User: The target is a putative bacterial stress response protein annotated as TerZ and CABP1, possibly just one domain of it. Where does an 89-residue minibinder sit on it?

Target: MAISLQKGGNVSLTKTDPGLTNATVGLGWDARSTDGAAFDLDASVFLTGDSGKVLSDAHFVFYNQKTSPDGAVVHSGDNLTGEGEGDDESVSIDLPKVTPDVTRIVFAVTIHEAESRNQNFGMVRNAFMRVLNKDTNTEIARFDLSEDYSIETAMVFGEIYRHSGEWKFKAVGQGFAGGLAALAKDYGVNLG

Starting binder: HVNMKELSEEEKEEIRQKIRAMTKEIFKDYESTSKEEAFRLLNIKVKNLARENGFSDDRKDAIIIILSIGLNQGSTEEEVYKKLERLVQ

In silico complex, binder last:
């Protein structure tokens, strides 16, 4: 039975599913708002150490840099399923393969062309992040975003992180100003 | 702002050629100036391209990210342009 988290909550993935090695992180949302405008969300992953900064620019995984340097974290790419049921974006993680210096795996989402479409996360409905065991196709944990978000256009959904020899999932649900470039810079991506 | 999905293939190709020309200039700047100056010029050129072609801030940011990471990782001009090209689908 999957564990549903509230904002700020966490769960041990390792204790909940002791056999977990291959995880899929799924992100989903409603493709349309009530006014008919479509939402197009892009997933990004920041692979950080204890400092909270990416280990290198290559540890920023997104649609144009799909695989982490150790090969452990892989973005689903351009094959989006923004309509219907299931995940609209997914990220695969081979947890044993994650290099030890990566202690946090941060999952962020941005609204593509939000300004030109006059969109923000306050308008997004039924958004969620979930963690599945890829080998058994079972949902371990999920976080459903509330509808009470700010006018911001970028958000950190959650983190998968090392703690006391375990992998844990934390529900974050925190919005950010300035879009993907500002968020990436905050996580230490060198943008000049 | 311009909706790329509504452009003709001819209009998209014009944008691709502008992006390609800008990419070449940025790689030349990177080889011929300090890194600090090259990144300053990169930001100016991308901002100008975005303004002149009606790009959203989102598309401008994507171009900056792809160019910046590519230069810092030692990617080739061709590798970076291939990634930028996908923004005009």
């Amino acid at each position: 039975m999957a564990i549903s988290l509230q904002k700020g909550g966490n769960v041990s993935l390792t204790k909940t599913d002791p056999g977990l090695t291959n995880a899929t992180v799924g992100l989903g949302w409603d493709a349309r708002s009530t006014d008919g405008a479509a939402f197009d969300l892009d997933a990004s992953v920041f692979l950080t150490g204890d400092s909270g900064k990416v280990l290198s620019d290559a540890h920023f995984v997104f649609y144009n840099q799909k695989t982490s340097p150790d090969g452990a974290v892989v973005h689903s790419g351009d094959n989006l399923t923004g309509e219907g049921e299931g995940d609209d974006e997914s990220v695969s993680i081979d947890l044993p393969k994650v290099t030890p210096d990566v202690t946090r795996i941060v999952f962020a989402v941005t609204i593509h062309e939000a300004e030109s479409r006059n969109q923000n996360f306050g308008m997004v409905r039924n958004a969620f992040m979930r963690v599945l065991n890829k080998d058994t196709n079972t949902e371990i944990a999920r976080f459903d975003l509330s509808e009470d978000y700010s006018i911001e256009t970028a958000m950190v959904f959650g983190e998968i992180y090392r703690h006391s020899g375990e992998w844990k999932f934390k529900a974050v649900g925190q919005g950010f100003a300035g879009g993907l470039a500002a968020l990436a810079k905050d996580y230490g991506v060198n943008l000049g | 702002h311009v909706n790329m999905k509504e452009l003709s293939e001819e209009e998209k190709e014009e944008i691709r050629q502008k992006i390609r020309a800008m990419t070449k200039e940025i790689f030349k700047d990177y080889e011929s100036t300090s890194k600090e100056e090259a990144f300053r010029l990169l930001n100016i050129k991308v901002k100008n391209l975005a303004r002149e072609n009606g790009f959203s801030d989102d598309r401008k940011d994507a171009i900056i990210i792809i160019l910046s990471i590519g230069l810092n990782q030692g990617s080739t001009e061709e590798e970076v342009y291939k990634k930028l090209e996908r923004l005009v689908q």

Advisor: The site is mostly loops and short helical stretches. Target Phe60, Phe62, Leu180, Ala181, Val189 and Leu191 offer a hydrophobic surface, bordered by acidic Asp57, Glu113 and Glu115 and polar Tyr63 and Asn64. The binder meets it mainly with its third helix. All structures and effects described here are computed, not measured.

User: Each step is compared with the incumbent, the best design so far. What does I65K+I69E+L87Y do to the starting binder?

Advisor: It is disfavored by the calculation, and no reliable pose emerges. Binder Ile65 and Ile69 originally cover the hydrophobic surface, both touching target Phe60, while binder Leu87 only grazes target Tyr63. Burying two charges there is probably costly.

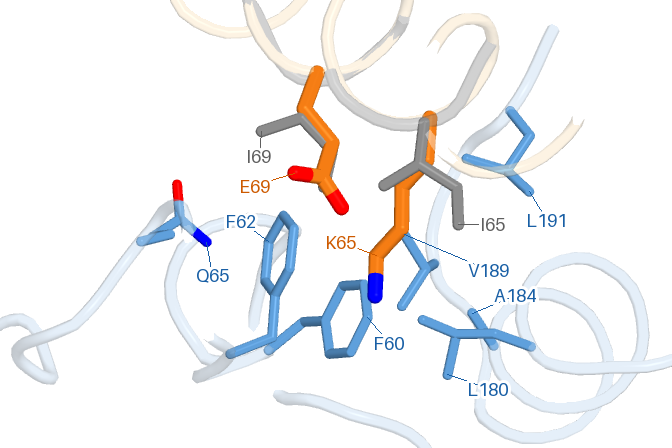
I65K and I69E, overlaid on the earlier pose near target Phe60, Phe62 and Leu191, with old side chains gray, new ones orange and target residues blue. These views use one predicted model apiece and draw its polar contacts as dashes; the discussion ignores those that don't recur across predictions.

User: And R59Q+S68T+Q73E?

Advisor: The calculation disfavors it and cannot place the binder with confidence. Glutamine cannot keep binder Arg59's salt bridge to target Glu113, threonine adds a branch against target Leu191, and Glu73 would bring negative charge near target Asp57. Their effects cannot be separated.

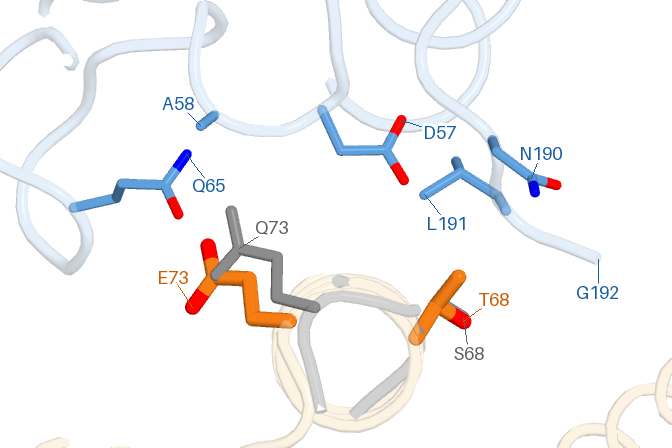
Q73E and S68T, overlaid on the earlier pose beside target Asp57, Gln65 and Leu191.

User: What about D58M+I65W+I69T?

Advisor: This set is disfavored, with the pose left uncertain. Methionine cannot reproduce binder Asp58's side-chain hydrogen bonding around target His112 and Glu113. Tryptophan may crowd the space binder Ile65 fills, and threonine offers less hydrophobic surface than binder Ile69.

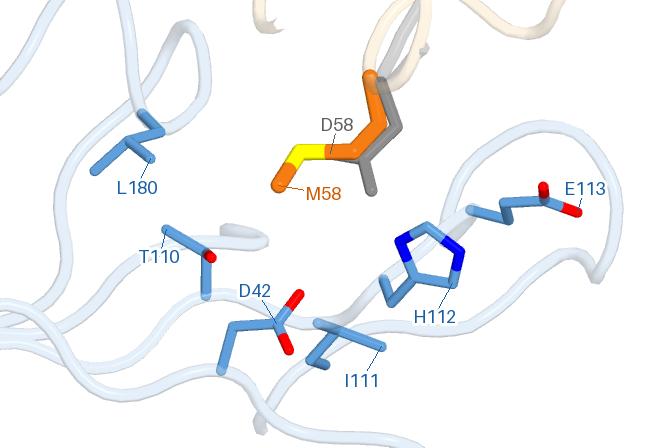
D58M, overlaid on the earlier pose near target His112 and Glu113.

User: How does F39H+A62S+I69L fare?

Advisor: The calculation strongly favors it, making it the incumbent. Binder Leu69 keeps target Asp57 and Phe60 but trades Val189 for Phe62, so its shape may suit the aromatic pair better. Binder His39 keeps target Gly192 and lets go of Leu191, whose backbone now hydrogen-bonds to binder Asn43. Binder Ser62, like the alanine, only brushes target Tyr63, and binder Ser56 gains a hydrogen bond to target Glu113. No single replacement can claim the gain.

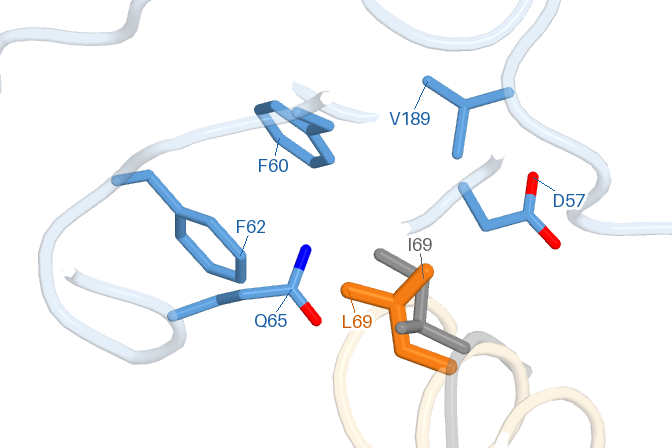
I69L among target Asp57, Phe60, Phe62 and Val189.

User: What happens with N43D+S56T?

Advisor: The pair is disfavored. Both of those new hydrogen bonds disappear: binder Asp43 makes no lasting contact, and binder Thr56 hardly reaches target Glu113. Aspartate lacks asparagine's donor group, which may explain the first loss. Binder Ser68 picks up a bond to the target Leu191 backbone, apparently without making up the difference.

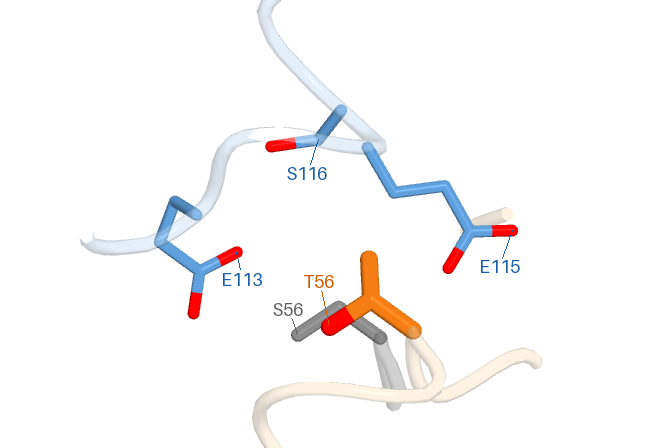
S56T beside target Glu113, Glu115 and Ser116.

User: And D58H+I66T+S68M?

Advisor: The calculation disfavors this by a wide margin. Locally it looks reasonable: binder His58 hydrogen-bonds to target Thr110 and His112, binder Thr66 bonds to target Asn64, and binder Met68 still rests on target Leu191. But binder Asn43 and Ser56 lose their hydrogen bonds, and binder Leu69 leaves target Phe60. The larger side chains may shift the whole fit.

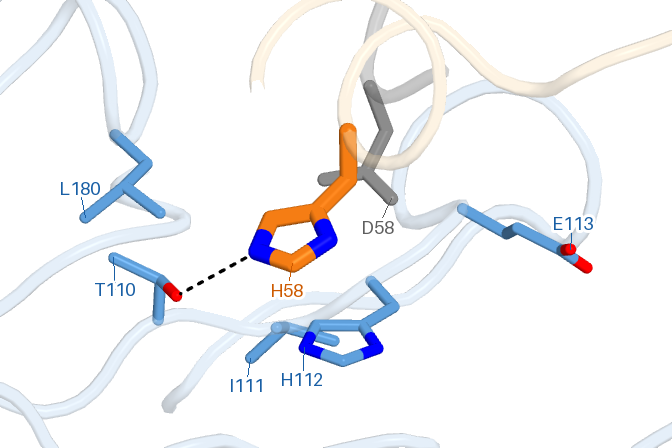
D58H near target Thr110, His112 and Leu180.

User: What comes of R59I+I64V+Q73L?

Advisor: It is favored and becomes the incumbent. Binder Leu73 exchanges glutamine's hydrogen bond to target Gln65 for packing against target Asp57 and Ala58, plausibly extending the helix's contact surface. Binder Val64, like the isoleucine, only skims target Leu191. Binder Ile59 gives up the salt bridge to target Glu113, so that bridge is dispensable here and may not explain the second step's result.

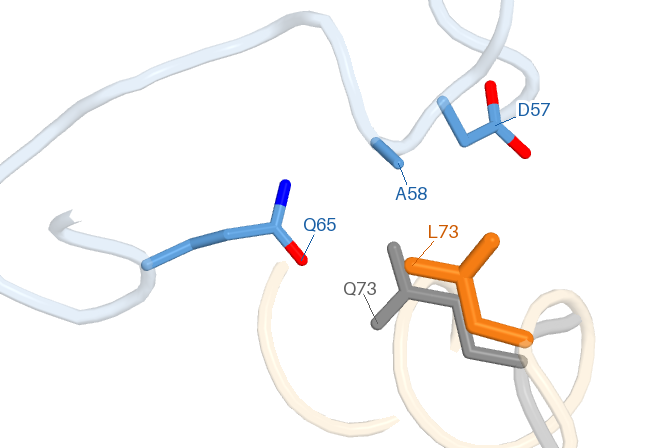
Q73L beside target Asp57, Ala58 and Gln65.

User: How about D57E+L69K+L73V?

Advisor: These are heavily disfavored, and no dependable pose remains. Lysine would put a charge where binder Leu69 meets target Phe60 and Phe62, and valine may fall short of binder Leu73's contacts. Binder Glu57 retains the negative charge that sits near target Glu115.

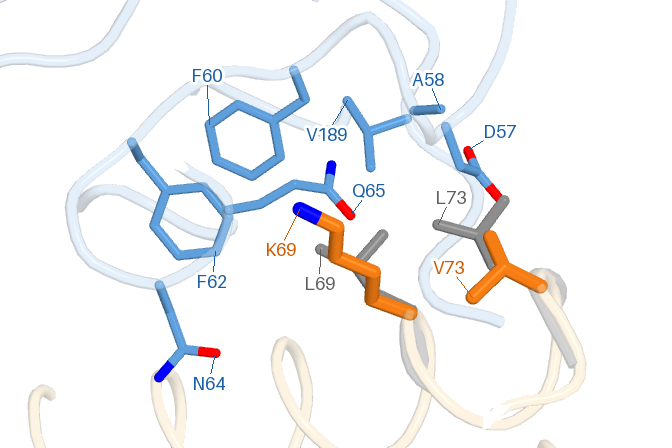
L69K and L73V, overlaid on the earlier pose near target Asp57, Ala58, Phe60 and Phe62.

User: What does S62V+I66V do?

Advisor: The calculation comes out strongly against it. In the incumbent, binder Ser62 now hydrogen-bonds to target Tyr63, which valine's side chain cannot do. Shortening binder Ile66 removes its packing on target Asn64. Binder His39 also loses target Gly192, and binder Ser56 its bond to target Glu113, suggesting that small changes spread across the interface.

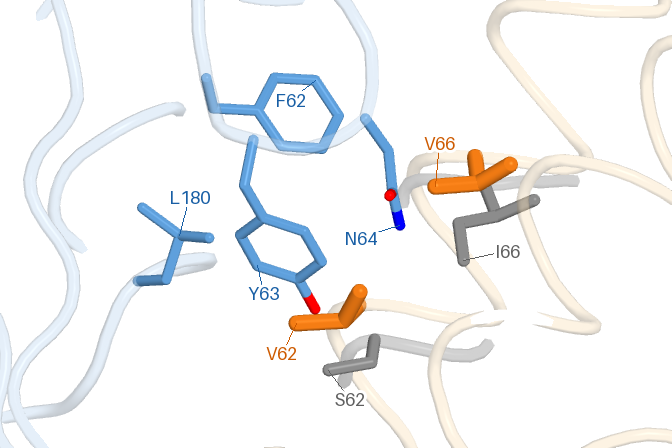
I66V and S62V near target Phe62, Tyr63 and Asn64.

User: And D58L+S68V+L69F?

Advisor: Strongly disfavored by the calculation, this variant has no trustworthy placement. Leucine removes binder Asp58's charge near target Glu113 but offers no polar group in return. Valine at binder 68 and phenylalanine at binder 69 may crowd target Leu191 and the aromatic pair, respectively.

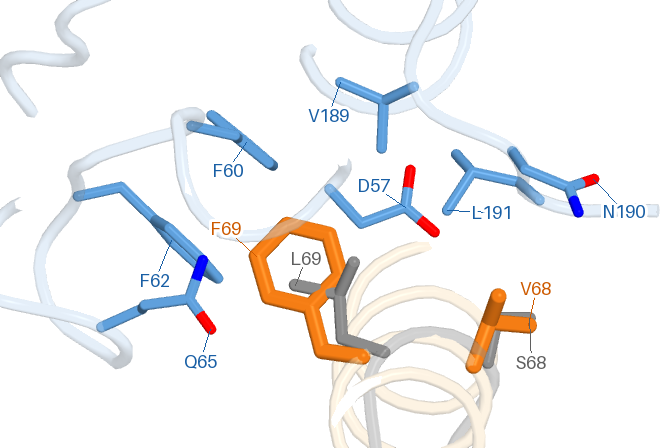
L69F and S68V, overlaid on the earlier pose near target Phe60, Phe62 and Leu191.

User: What about H1Q+I65L+S68I?

Advisor: It is disfavored by a large margin, and its pose is unresolved. Binder His1 has no stable contact to lose, which points toward the other two. Leucine may not reproduce binder Ile65's fit among target Phe62, Leu180, Ala181 and Leu191, or isoleucine may be too bulky in place of binder Ser68.

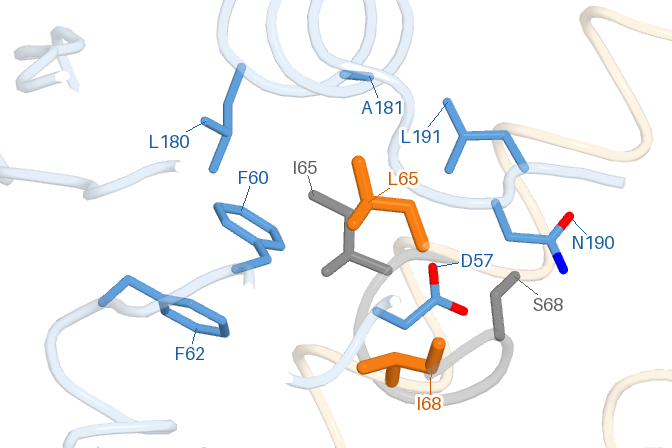
I65L and S68I near target Phe62, Leu180, Ala181 and Leu191.

User: How does D61E+L69Y+K83A compare?

Advisor: The calculation sharply disfavors it and settles on no clear pose. Glutamate lengthens binder Asp61 where it already touches target Ala181, and alanine would give up binder Lys83's packing on target Asn64. Tyrosine, like phenylalanine, may be too large for binder position 69.

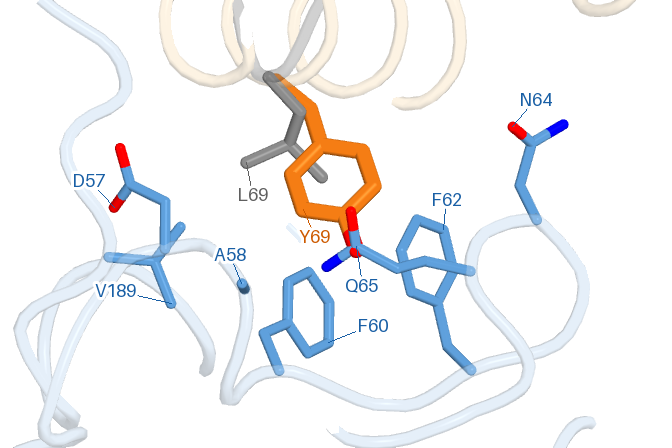
L69Y, overlaid on the earlier pose beside target Asp57, Phe60 and Phe62.

User: And D58F+S68D+L73F?

Advisor: This combination is greatly disfavored, with no convincing pose. It puts rings where binder Asp58 meets target Glu113 and binder Leu73 meets target Asp57 and Ala58, plus a charge against target Leu191. Crowding and charge burial are both plausible causes.

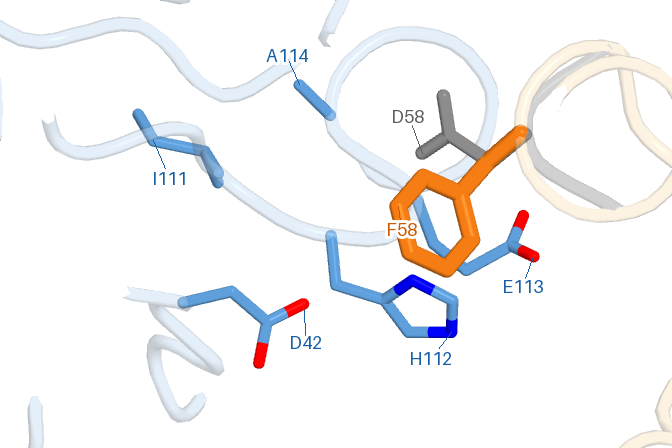
D58F, overlaid on the earlier pose near target His112, Glu113 and Ala114.

User: What is the effect of D58A+L73I+L87Y?

Advisor: The calculation disfavors it strongly, leaving the binder's position in doubt. Alanine is small, so bulk at binder 58 cannot be the cause, though its missing polar group might be. Isoleucine changes the shape presented to target Asp57 and Ala58. Binder Leu87 has no persistent contact, so the contacts say little about tyrosine there.

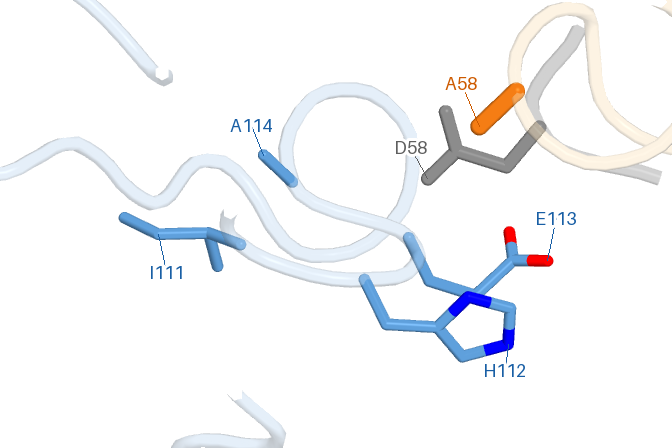
D58A, overlaid on the earlier pose beside target Ile111, His112 and Glu113.

User: And D58S+L87E?

Advisor: This pair is favored by the calculation and replaces the incumbent. Binder Ser58 removes the like charge near target Glu113, keeps the packing and hydrogen-bonds to that residue's backbone. Binder Glu87 packs against target Tyr63 and hydrogen-bonds to it, where leucine had no steady contact. Either or both could supply the gain.

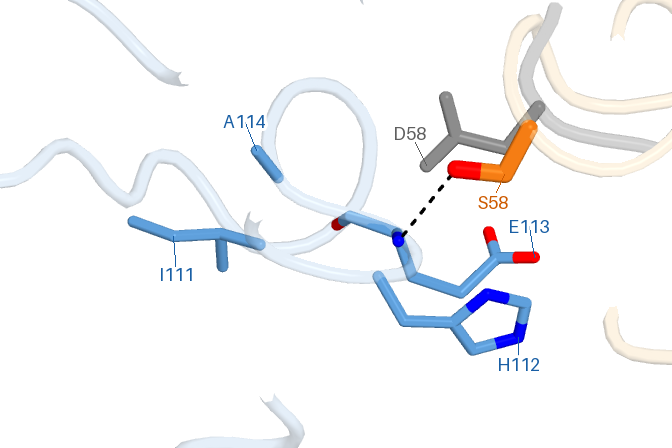
D58S beside target His112, Glu113 and Ala114.

User: Which design is best overall?

Advisor: That last one, carrying F39H+D58S+R59I+A62S+I64V+I69L+Q73L+L87E. The calculation favors it far above the start and predicts its interface with confidence, though real binding is unknown.

Final binder: HVNMKELSEEEKEEIRQKIRAMTKEIFKDYESTSKEEAHRLLNIKVKNLARENGFSDSIKDSIVIILSLGLNLGSTEEEVYKKLEREVQ

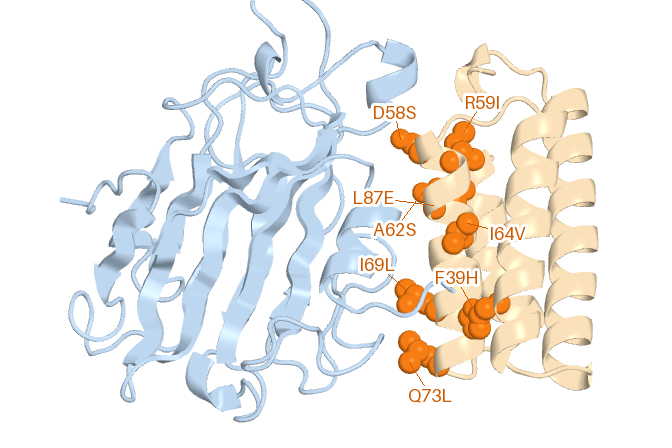
The final complex, with the target pale blue, the binder pale orange and side chains that differ from the start as orange spheres.

User: What does this target want from a binder?

Advisor: The predictions favor an aliphatic face on the third helix: binder Ile65 against target Phe62, Leu180, Ala181 and Leu191, binder Leu69 against target Phe60 and Phe62, and binder Leu73 against target Asp57 and Ala58. Beside these, they favor binder Ile66 on target Asn64 and a small Ser68 next to target Leu191.

Around that core they favor hydrogen bonds, mostly from short polar side chains. Binder Ser56 and Ser58 engage target Glu113, binder Ser62 and Glu87 engage target Tyr63, and binder Asn43 and Asn72 reach the backbone of target Leu191 and Asn190, respectively.

The predictions argue against charged or aromatic residues at binder 65, 69 and 73, anything larger than serine at 68, and bulky or nonpolar residues at 58. Even Leu65, Val66 and Ile73 appear only in disfavored binders. Because every step changes several residues, these preferences are inferences from combinations.